Side-chain swaps in an antibody Fv against RimM

The target, from the 16S rRNA processing protein RimM of Actinomycetota (possibly a single domain): MLADGTYDAIVVDAADSEGTAVRLELTIVAGPHKGDVVAVRAEHLTMTAVETLGLPARLVVIDQRPEVVLEP

The starting Fv: VH: QVQLVQSGAEVKKPGASVKVSCKASGYNFTEYHMHWVRQAPGQGLEWVGWIHRDGSSTFYAQKFRGRVTMTRDTSISTAYMELSRLRSDDTAVYYCARLPEEDENKDPDGAPWGRGTLVTVSS VL: QAVLTQPPSVSGAPGQRVTISCTGSSSNIGAGYNVHWYQQLPGTAPKLLIYENNKRPSGVPDRFSGSKSGTSASLAITGLQAEDEADYYCQSHDPRSGNDVFGGGTQLTVL

The two are predicted to dock like this:
Amino acid sequence: MLADGTYDAIVVDAADSEGTAVRLELTIVAGPHKGDVVAVRAEHLTMTAVETLGLPARLVVIDQRPEVVLEP
Amino acid sequence: QVQLVQSGAEVKKPGASVKVSCKASGYNFTEYHMHWVRQAPGQGLEWVGWIHRDGSSTFYAQKFRGRVTMTRDTSISTAYMELSRLRSDDTAVYYCARLPEEDENKDPDGAPWGRGTLVTVSS
Amino acid sequence: QAVLTQPPSVSGAPGQRVTISCTGSSSNIGAGYNVHWYQQLPGTAPKLLIYENNKRPSGVPDRFSGSKSGTSASLAITGLQAEDEADYYCQSHDPRSGNDVFGGGTQLTVL
Repeated sequence: MLADGTYDAIVVDAADSEGTAVRLELTIVAGPHKGDVVAVRAEHLTMTAVETLGLPARLVVIDQRPEVVLEP
Repeated sequence: QVQLVQSGAEVKKPGASVKVSCKASGYNFTEYHMHWVRQAPGQGLEWVGWIHRDGSSTFYAQKFRGRVTMTRDTSISTAYMELSRLRSDDTAVYYCARLPEEDENKDPDGAPWGRGTLVTVSS
Repeated sequence: QAVLTQPPSVSGAPGQRVTISCTGSSSNIGAGYNVHWYQQLPGTAPKLLIYENNKRPSGVPDRFSGSKSGTSASLAITGLQAEDEADYYCQSHDPRSGNDVFGGGTQLTVL
């Protein structure tokens, strides 16, 4: 369980899902949670799952709900 | 007292694989990530990747992804790095090392590097 | 383009002070990531010299010191001695790649 905050992460796996959603797996790469792998569902992306691989992201956790912000 | 002892030098042909071992002693192996860093002759240090202290995840630099695998065996306090599909530009000394991390027990006096394993790739 | 840039070489006379710079960017050092320094004597493995910007491990003399400001870090060596002749590397984290990264290294010559 991740505390609320912002975590630096890299997309390590991705799969297209229903509609415009993409299921992303992110590895946290710095800080006290380094090595944690977090799965999130990203909605309404303008890129395919394959295009997200290796991208830096911020994992933003508010009220224990993780959201991803890709930073290409 | 704290030490990382690496396996001996290897000579390989292009296309082969190499697996380097790194045995830790003098500290609690499961409390620290293990990093691998290489250094080509006459060149600087190049980070390869890490394996998490509990072995649950790894992260590799992009240029090695797909060719490198890092593992660990806690029963013998040993970490491994395997590099496949070797090329001549993989010739380097390969080090295992503990690098400083925020999520580890802070004991930098025991932040050791192995002495390195020379891997030579020649045709 | 290197993530962390160091001068290729620096030199100084015995007893003098030298500094070695490590220049990053707003996305790494400037975002608050720690800088660590390593000394590599000829023919040997690197050794941790400074960690978390300015802290010395046990056994490292206080004539070695580190600092960080803005997007750069600096290693200072005072009372320069012949045995300080070595290669020095800075290291930090690059959130853009997820990598831990080393600077290109600086060869210190004692004149």

The site combines target strand residues, including Asp8, Ile10, Val12, Thr27, Gly35, Asp36 and Pro56, with a loop carrying Val29, Ala30, Gly31, Pro32 and Lys34, plus the terminal Glu71 and Pro72. Antibody residues are marked VH or VL, and unmarked ones are the target's. Numbering is sequential along each chain. All structures and outcomes here are computed, with each verdict coming from a modelled interface and none from an experiment.

1. VH Asp103Tyr changes a CDR-H3 residue that rests against target Gly31 and Pro32. Predicted binding is sharply reduced from the start. The mutant has no reliable placement on the target, so its contacts are unknown, but a bulky ring may fit poorly beside this loop.

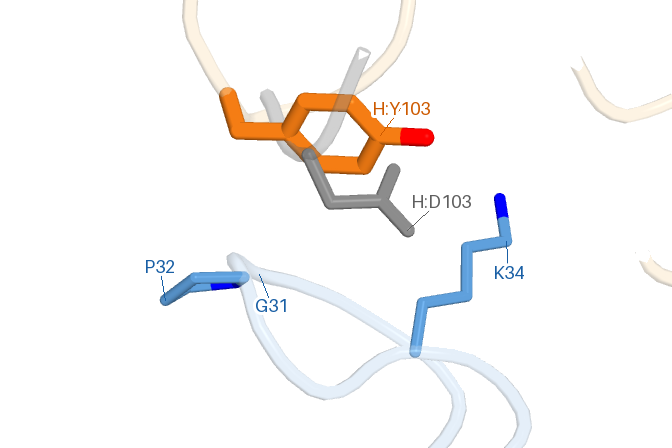
VH Asp103Tyr is overlaid on the earlier pose near Gly31, Pro32 and Lys34, with the old side chain gray, the new one orange and target residues blue. Throughout, dashed lines are the polar contacts of just the one model drawn; the description keeps to bonds found in a majority of the models.

2. VL His93Tyr and VL Arg96Trp come together in CDR-L3. The histidine lies against target Val29 and Ala30, while the arginine touches Pro56 and hydrogen bonds to the backbone of Glu71 and Pro72. The pair is expected to hurt badly, and no trustworthy pose emerges. Tryptophan probably cannot reproduce the arginine's hydrogen bonds, though either swap could be responsible.

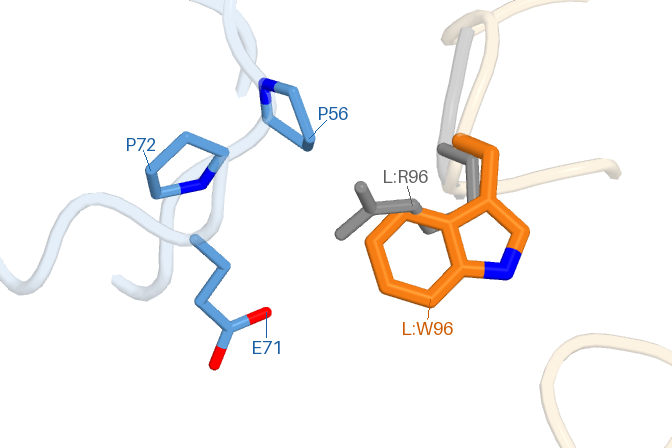
VL Arg96Trp is overlaid on the earlier pose beside target Pro56, Glu71 and Pro72.

3. VL His93Tyr now appears alone, at the contact with target Val29 and Ala30. Predicted binding is again greatly reduced, with the docking uncertain. The tyrosine is therefore enough to do the damage, perhaps because it is too large for the space, and the effect of VL Arg96Trp remains unknown.

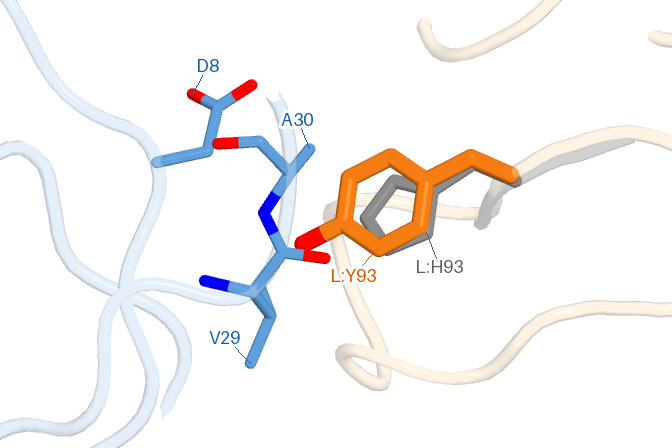
VL His93Tyr is superimposed on the earlier pose near target Asp8, Val29 and Ala30.

4. VH Glu101Ile replaces a CDR-H3 salt-bridge partner of target Lys34, and VL Arg96Leu replaces the arginine that reaches Pro56, Glu71 and Pro72. Together they are expected to hurt severely. The complex cannot be modelled with confidence. Neither aliphatic side chain can make the old polar interactions, a plausible cause that cannot be pinned on one swap.

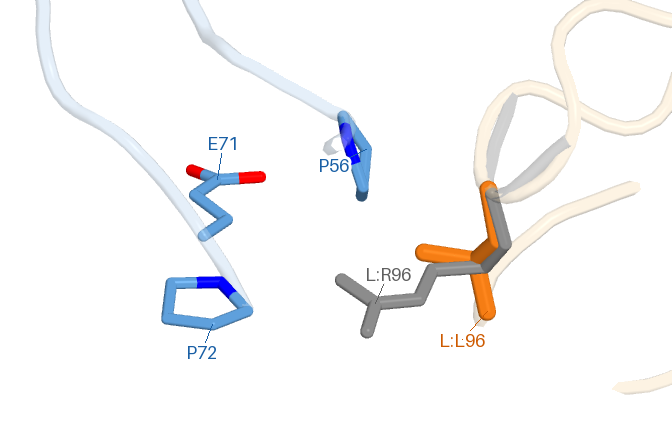
VL Arg96Leu is placed on the earlier pose with target Pro56, Glu71 and Pro72.

5. VL Tyr33Phe removes the CDR-L1 hydroxyl that hydrogen bonds to target Asp8. Predicted binding is reduced, so the start remains the running best. No dependable pose is found, which suggests that the hydrogen bond helps settle this particular version of the interface.

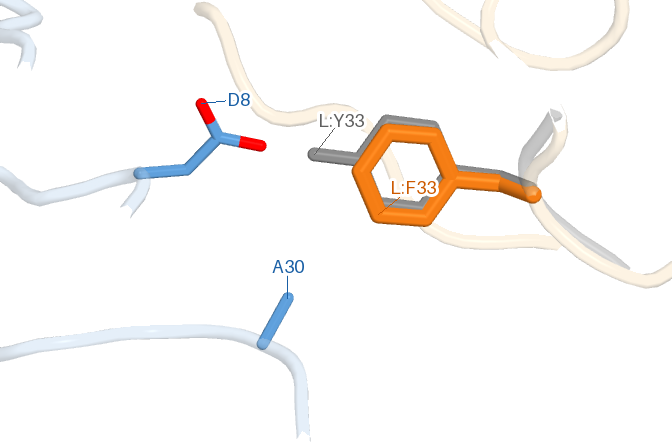
VL Tyr33Phe is overlaid on the earlier pose next to target Asp8 and Ala30.

6. VL Pro95Ser and VL Ser97Thr alter CDR-L3, where the proline sits against target Asp8 and the serine grazes Ile10. This mutant is expected to help, and both swaps enter the running best. VL Ser95 only brushes Ile10 and Pro56, and VL Thr97 stays at the fringe of Ile10. These contacts do not explain the gain, although losing the proline might let the loop relax.

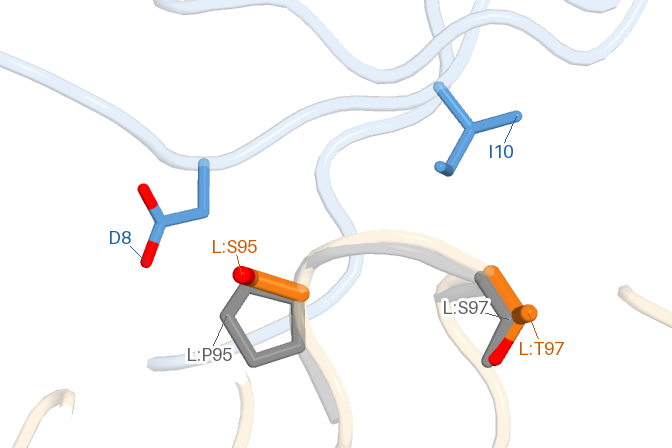
VL Pro95Ser and VL Ser97Thr appear with target Asp8 and Ile10.

7. VH His52Lys changes a CDR-H2 residue that hydrogen bonds to the backbone of target Lys34 and leans on Gly35. Predicted binding is greatly improved, and the swap is carried forward. The lysine keeps the Gly35 contact and forms a salt bridge with Asp36, while VH His33 picks up a hydrogen bond to the Lys34 backbone. The likely benefit is that a long, positive side chain gains a charge pair while the target backbone still has a partner.

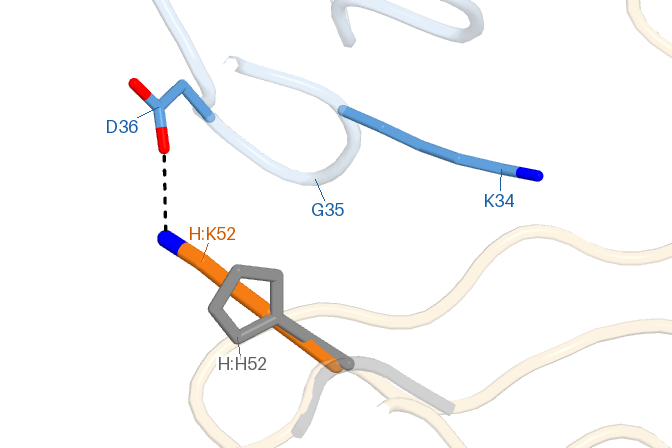
VH His52Lys is shown with target Lys34, Gly35 and Asp36.

8. VL Tyr33Leu puts an aliphatic side chain in place of the hydrogen bond donor to target Asp8. Relative to the new running best, it is expected to hurt. Leucine makes no lasting target contact, and Lys34 loses both its hydrogen bond from VH His33 and its salt bridge with VL Asp100. The shorter side chain probably fails to reach, letting the interface shift.

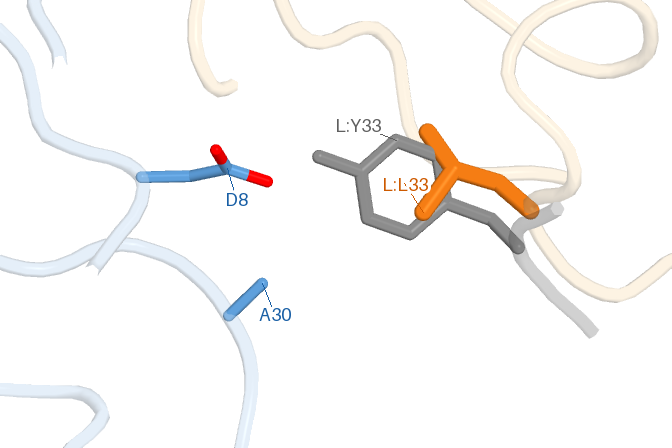
VL Tyr33Leu is drawn beside target Asp8 and Ala30.

9. VH Phe59Met is paired with VH Asp103Ser. The CDR-H2 phenylalanine covers target Ile10, Val12, Thr27 and Val29, and the aspartate touches Pro32. Predicted binding is strongly reduced. Methionine retains only Ile10 and Thr27, whereas serine still meets Pro32. Poorer coverage of the hydrophobic patch is a reasonable explanation, but the lost charge at VH 103 may also matter.

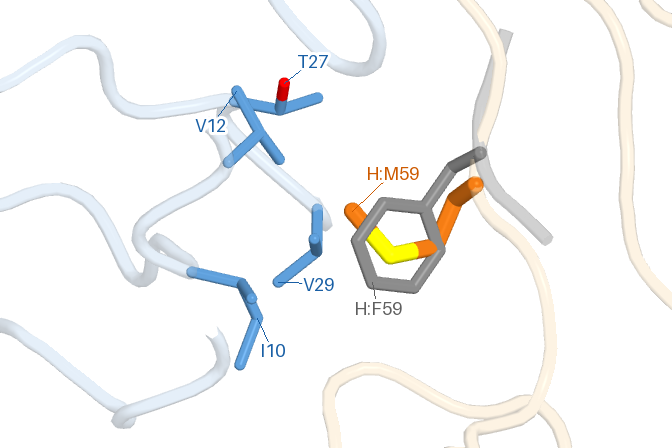
VH Phe59Met is shown with target Ile10, Val12, Thr27 and Val29.

10. VL Asp100Leu replaces the CDR-L3 carboxylate that pairs with target Lys34. The swap is expected to hurt a great deal. Leucine hardly reaches the lysine, and the hydrogen bond from VH His33 to its backbone disappears too. Lys34 seems to need negative charge from VL even with VH Glu101 available.

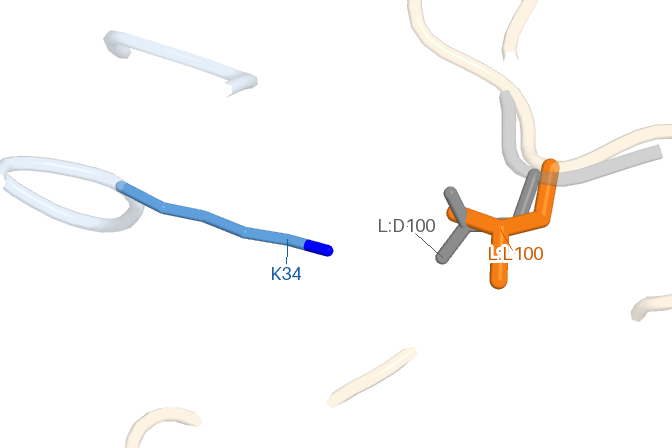
VL Asp100Leu appears alongside target Lys34.

11. VH Trp50Gln changes the CDR-H2 ring that spans target Thr27, Lys34 and Gly35. Predicted binding is heavily reduced, and the Fv finds no convincing orientation. Glycine leaves the target backbone exposed to a broad, flat side chain, and glutamine presumably offers too little surface to cover it.

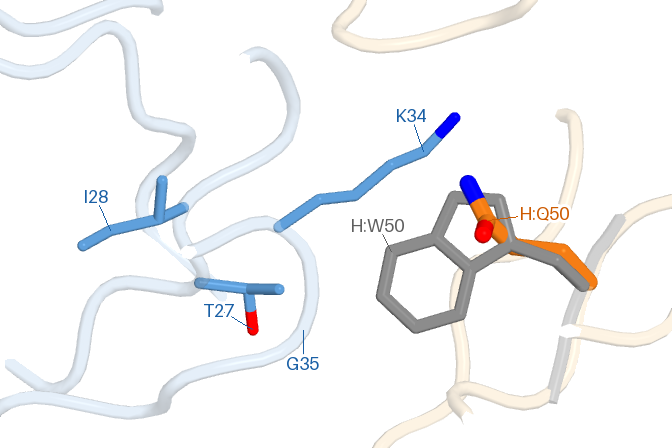
VH Trp50Gln is superimposed on the earlier pose near target Thr27, Ile28, Lys34 and Gly35.

12. VL Tyr33Asn offers a small amide in place of the phenol bonded to target Asp8. It is expected to hurt. Asparagine holds no consistent contact with the target, so hydrogen bonding ability apparently counts for little here without the reach of a ring.

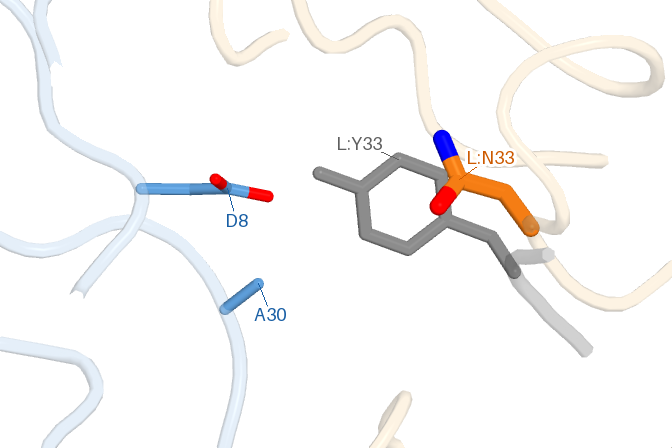
VL Tyr33Asn is shown near target Asp8 and Ala30.

13. VH Ser57Asn enlarges a CDR-H2 residue that hydrogen bonds to the backbone of target Gly35. Predicted binding is essentially unchanged, and the running best keeps serine. Asparagine preserves that bond and adds one to Thr27, but VH His33 loses its bond to Lys34 and VH Phe59 slips off Val12 and Thr27. The gain and losses may simply cancel.

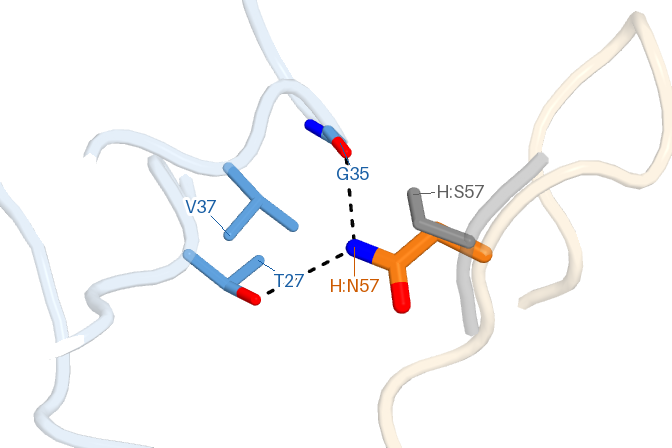
VH Ser57Asn is drawn with target Thr27, Gly35 and Val37.

14. VH His33Phe comes with VL His93Leu. The first histidine, in CDR-H1, touches target Lys34 and bonds to its backbone, and the second lies against Val29 and Ala30. Predicted binding is improved, and both swaps join the running best. VH Phe33 gives up the hydrogen bond but covers Lys34 and Gly35, while VL Leu93 keeps Val29 and Ala30. Elsewhere, VL Tyr33 gains contact with Ala30 and VL Arg96 regains it with Pro56. Closer nonpolar packing is a likely reason, though neither swap can be credited alone.

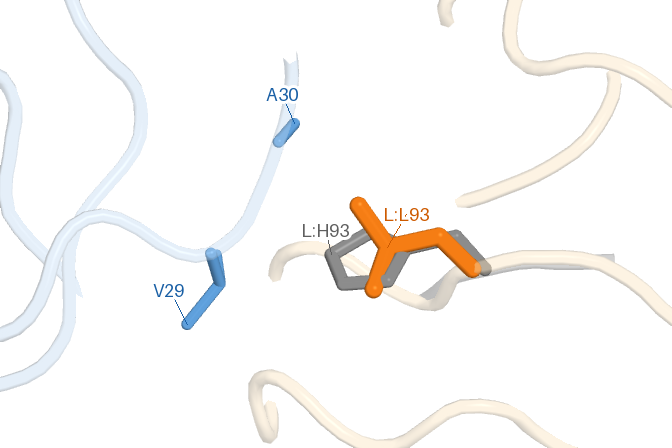
VL His93Leu appears with target Val29 and Ala30.

15. VH Glu104Asp shortens a CDR-H3 residue with no regular target contact, and VL Leu93Asp puts a charge where leucine meets Val29 and Ala30. The pair leaves predicted binding about the same and is not kept. VL Asp93 loses Val29, keeps Ala30 and forms a salt bridge with Lys34, while VL Ser95 comes against Asp8. The new charge pair may offset the lost hydrophobic contact.

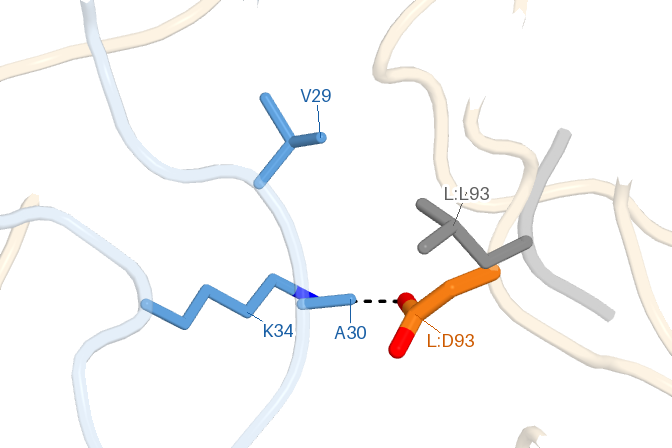
VL Leu93Asp is shown among target Val29, Ala30 and Lys34.

16. VL Leu93Thr and VL Gly98Tyr change the leucine on target Val29 and Ala30 and a CDR-L3 glycine that skims Ile10 and Val29. This combination is expected to hurt badly. Threonine has no stable contact, and the tyrosine settles on Asp8, Ile10 and Val29 as VH Phe59 loses Val12, Thr27 and Val29. The new ring may crowd VH Phe59 off its patch, although the threonine could share the blame.

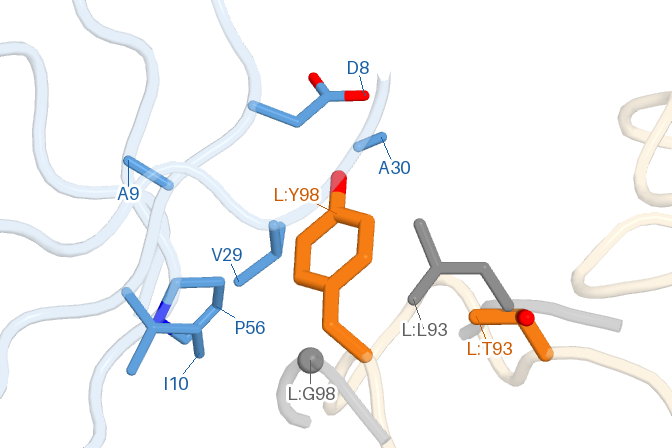
VL Gly98Tyr and VL Leu93Thr are drawn with target Asp8, Ile10, Val29, Ala30 and nearby residues.

17. VH Phe33Met replaces the ring over target Lys34 and Gly35, and VL Tyr33Phe alters the residue that bonds to Asp8 and touches Ala30. Predicted binding is roughly unchanged, so the running best stands. Methionine keeps only Lys34, while VL Phe33 rests on Asp8 and Ala30. The contrast with mutant 5 suggests that the hydroxyl matters less once the rest of the interface is firmer, though the accompanying swap clouds the comparison.

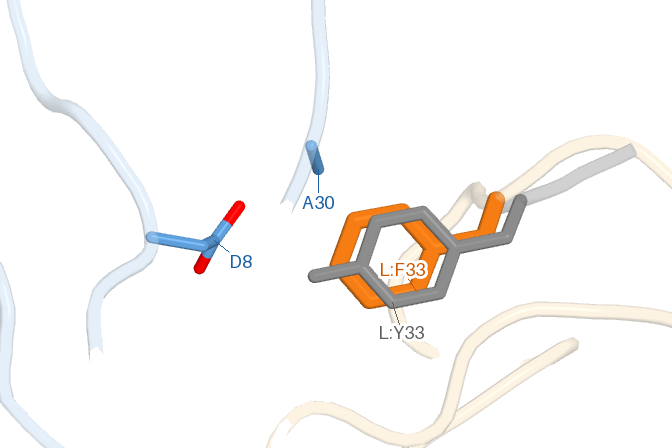
VL Tyr33Phe is shown beside target Asp8 and Ala30.

The best design overall is mutant 14, whose predicted binding is greatly improved over the start, with a confidently modelled interface. It carries VH His33Phe, VH His52Lys, VL His93Leu, VL Pro95Ser and VL Ser97Thr.

Its sequence: VH: QVQLVQSGAEVKKPGASVKVSCKASGYNFTEYFMHWVRQAPGQGLEWVGWIKRDGSSTFYAQKFRGRVTMTRDTSISTAYMELSRLRSDDTAVYYCARLPEEDENKDPDGAPWGRGTLVTVSS VL: QAVLTQPPSVSGAPGQRVTISCTGSSSNIGAGYNVHWYQQLPGTAPKLLIYENNKRPSGVPDRFSGSKSGTSASLAITGLQAEDEADYYCQSLDSRTGNDVFGGGTQLTVL

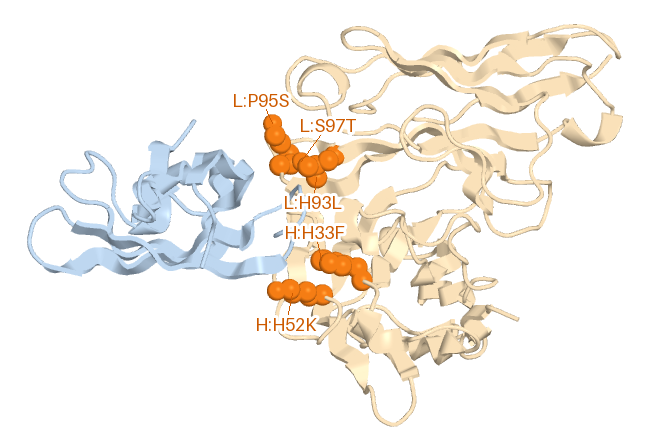
The whole final complex has the target in pale blue and the binder in pale orange, with side chains that differ from the start as orange spheres.

For this target, the predictions favor matched charges flanked by aromatic packing. Target Lys34 is best served by carboxylates at VH 101 and VL 100, and Asp36 by lysine at VH 52, the clearest single gain. Tryptophan at VH 50 covers Thr27, Lys34 and Gly35, and phenylalanine at VH 59 covers the patch around Ile10 and Val29. VL 33 prefers an aromatic ring long enough to reach Asp8, with tyrosine the safer choice.

Around that core, the predictions favor phenylalanine at VH 33 together with leucine at VL 93, and serine at VL 95 together with threonine at VL 97. Serine or asparagine at VH 57 can bond to the Gly35 backbone. VL Arg96 and VH Asp103 are worth keeping, though the arginine is never changed alone. The swaps to avoid are tyrosine at VL 93 or VH 103, shorter nonaromatic residues at VL 33 or VH 50, hydrophobic replacements for the acids around Lys34, and probably any added bulk that competes with VH Phe59.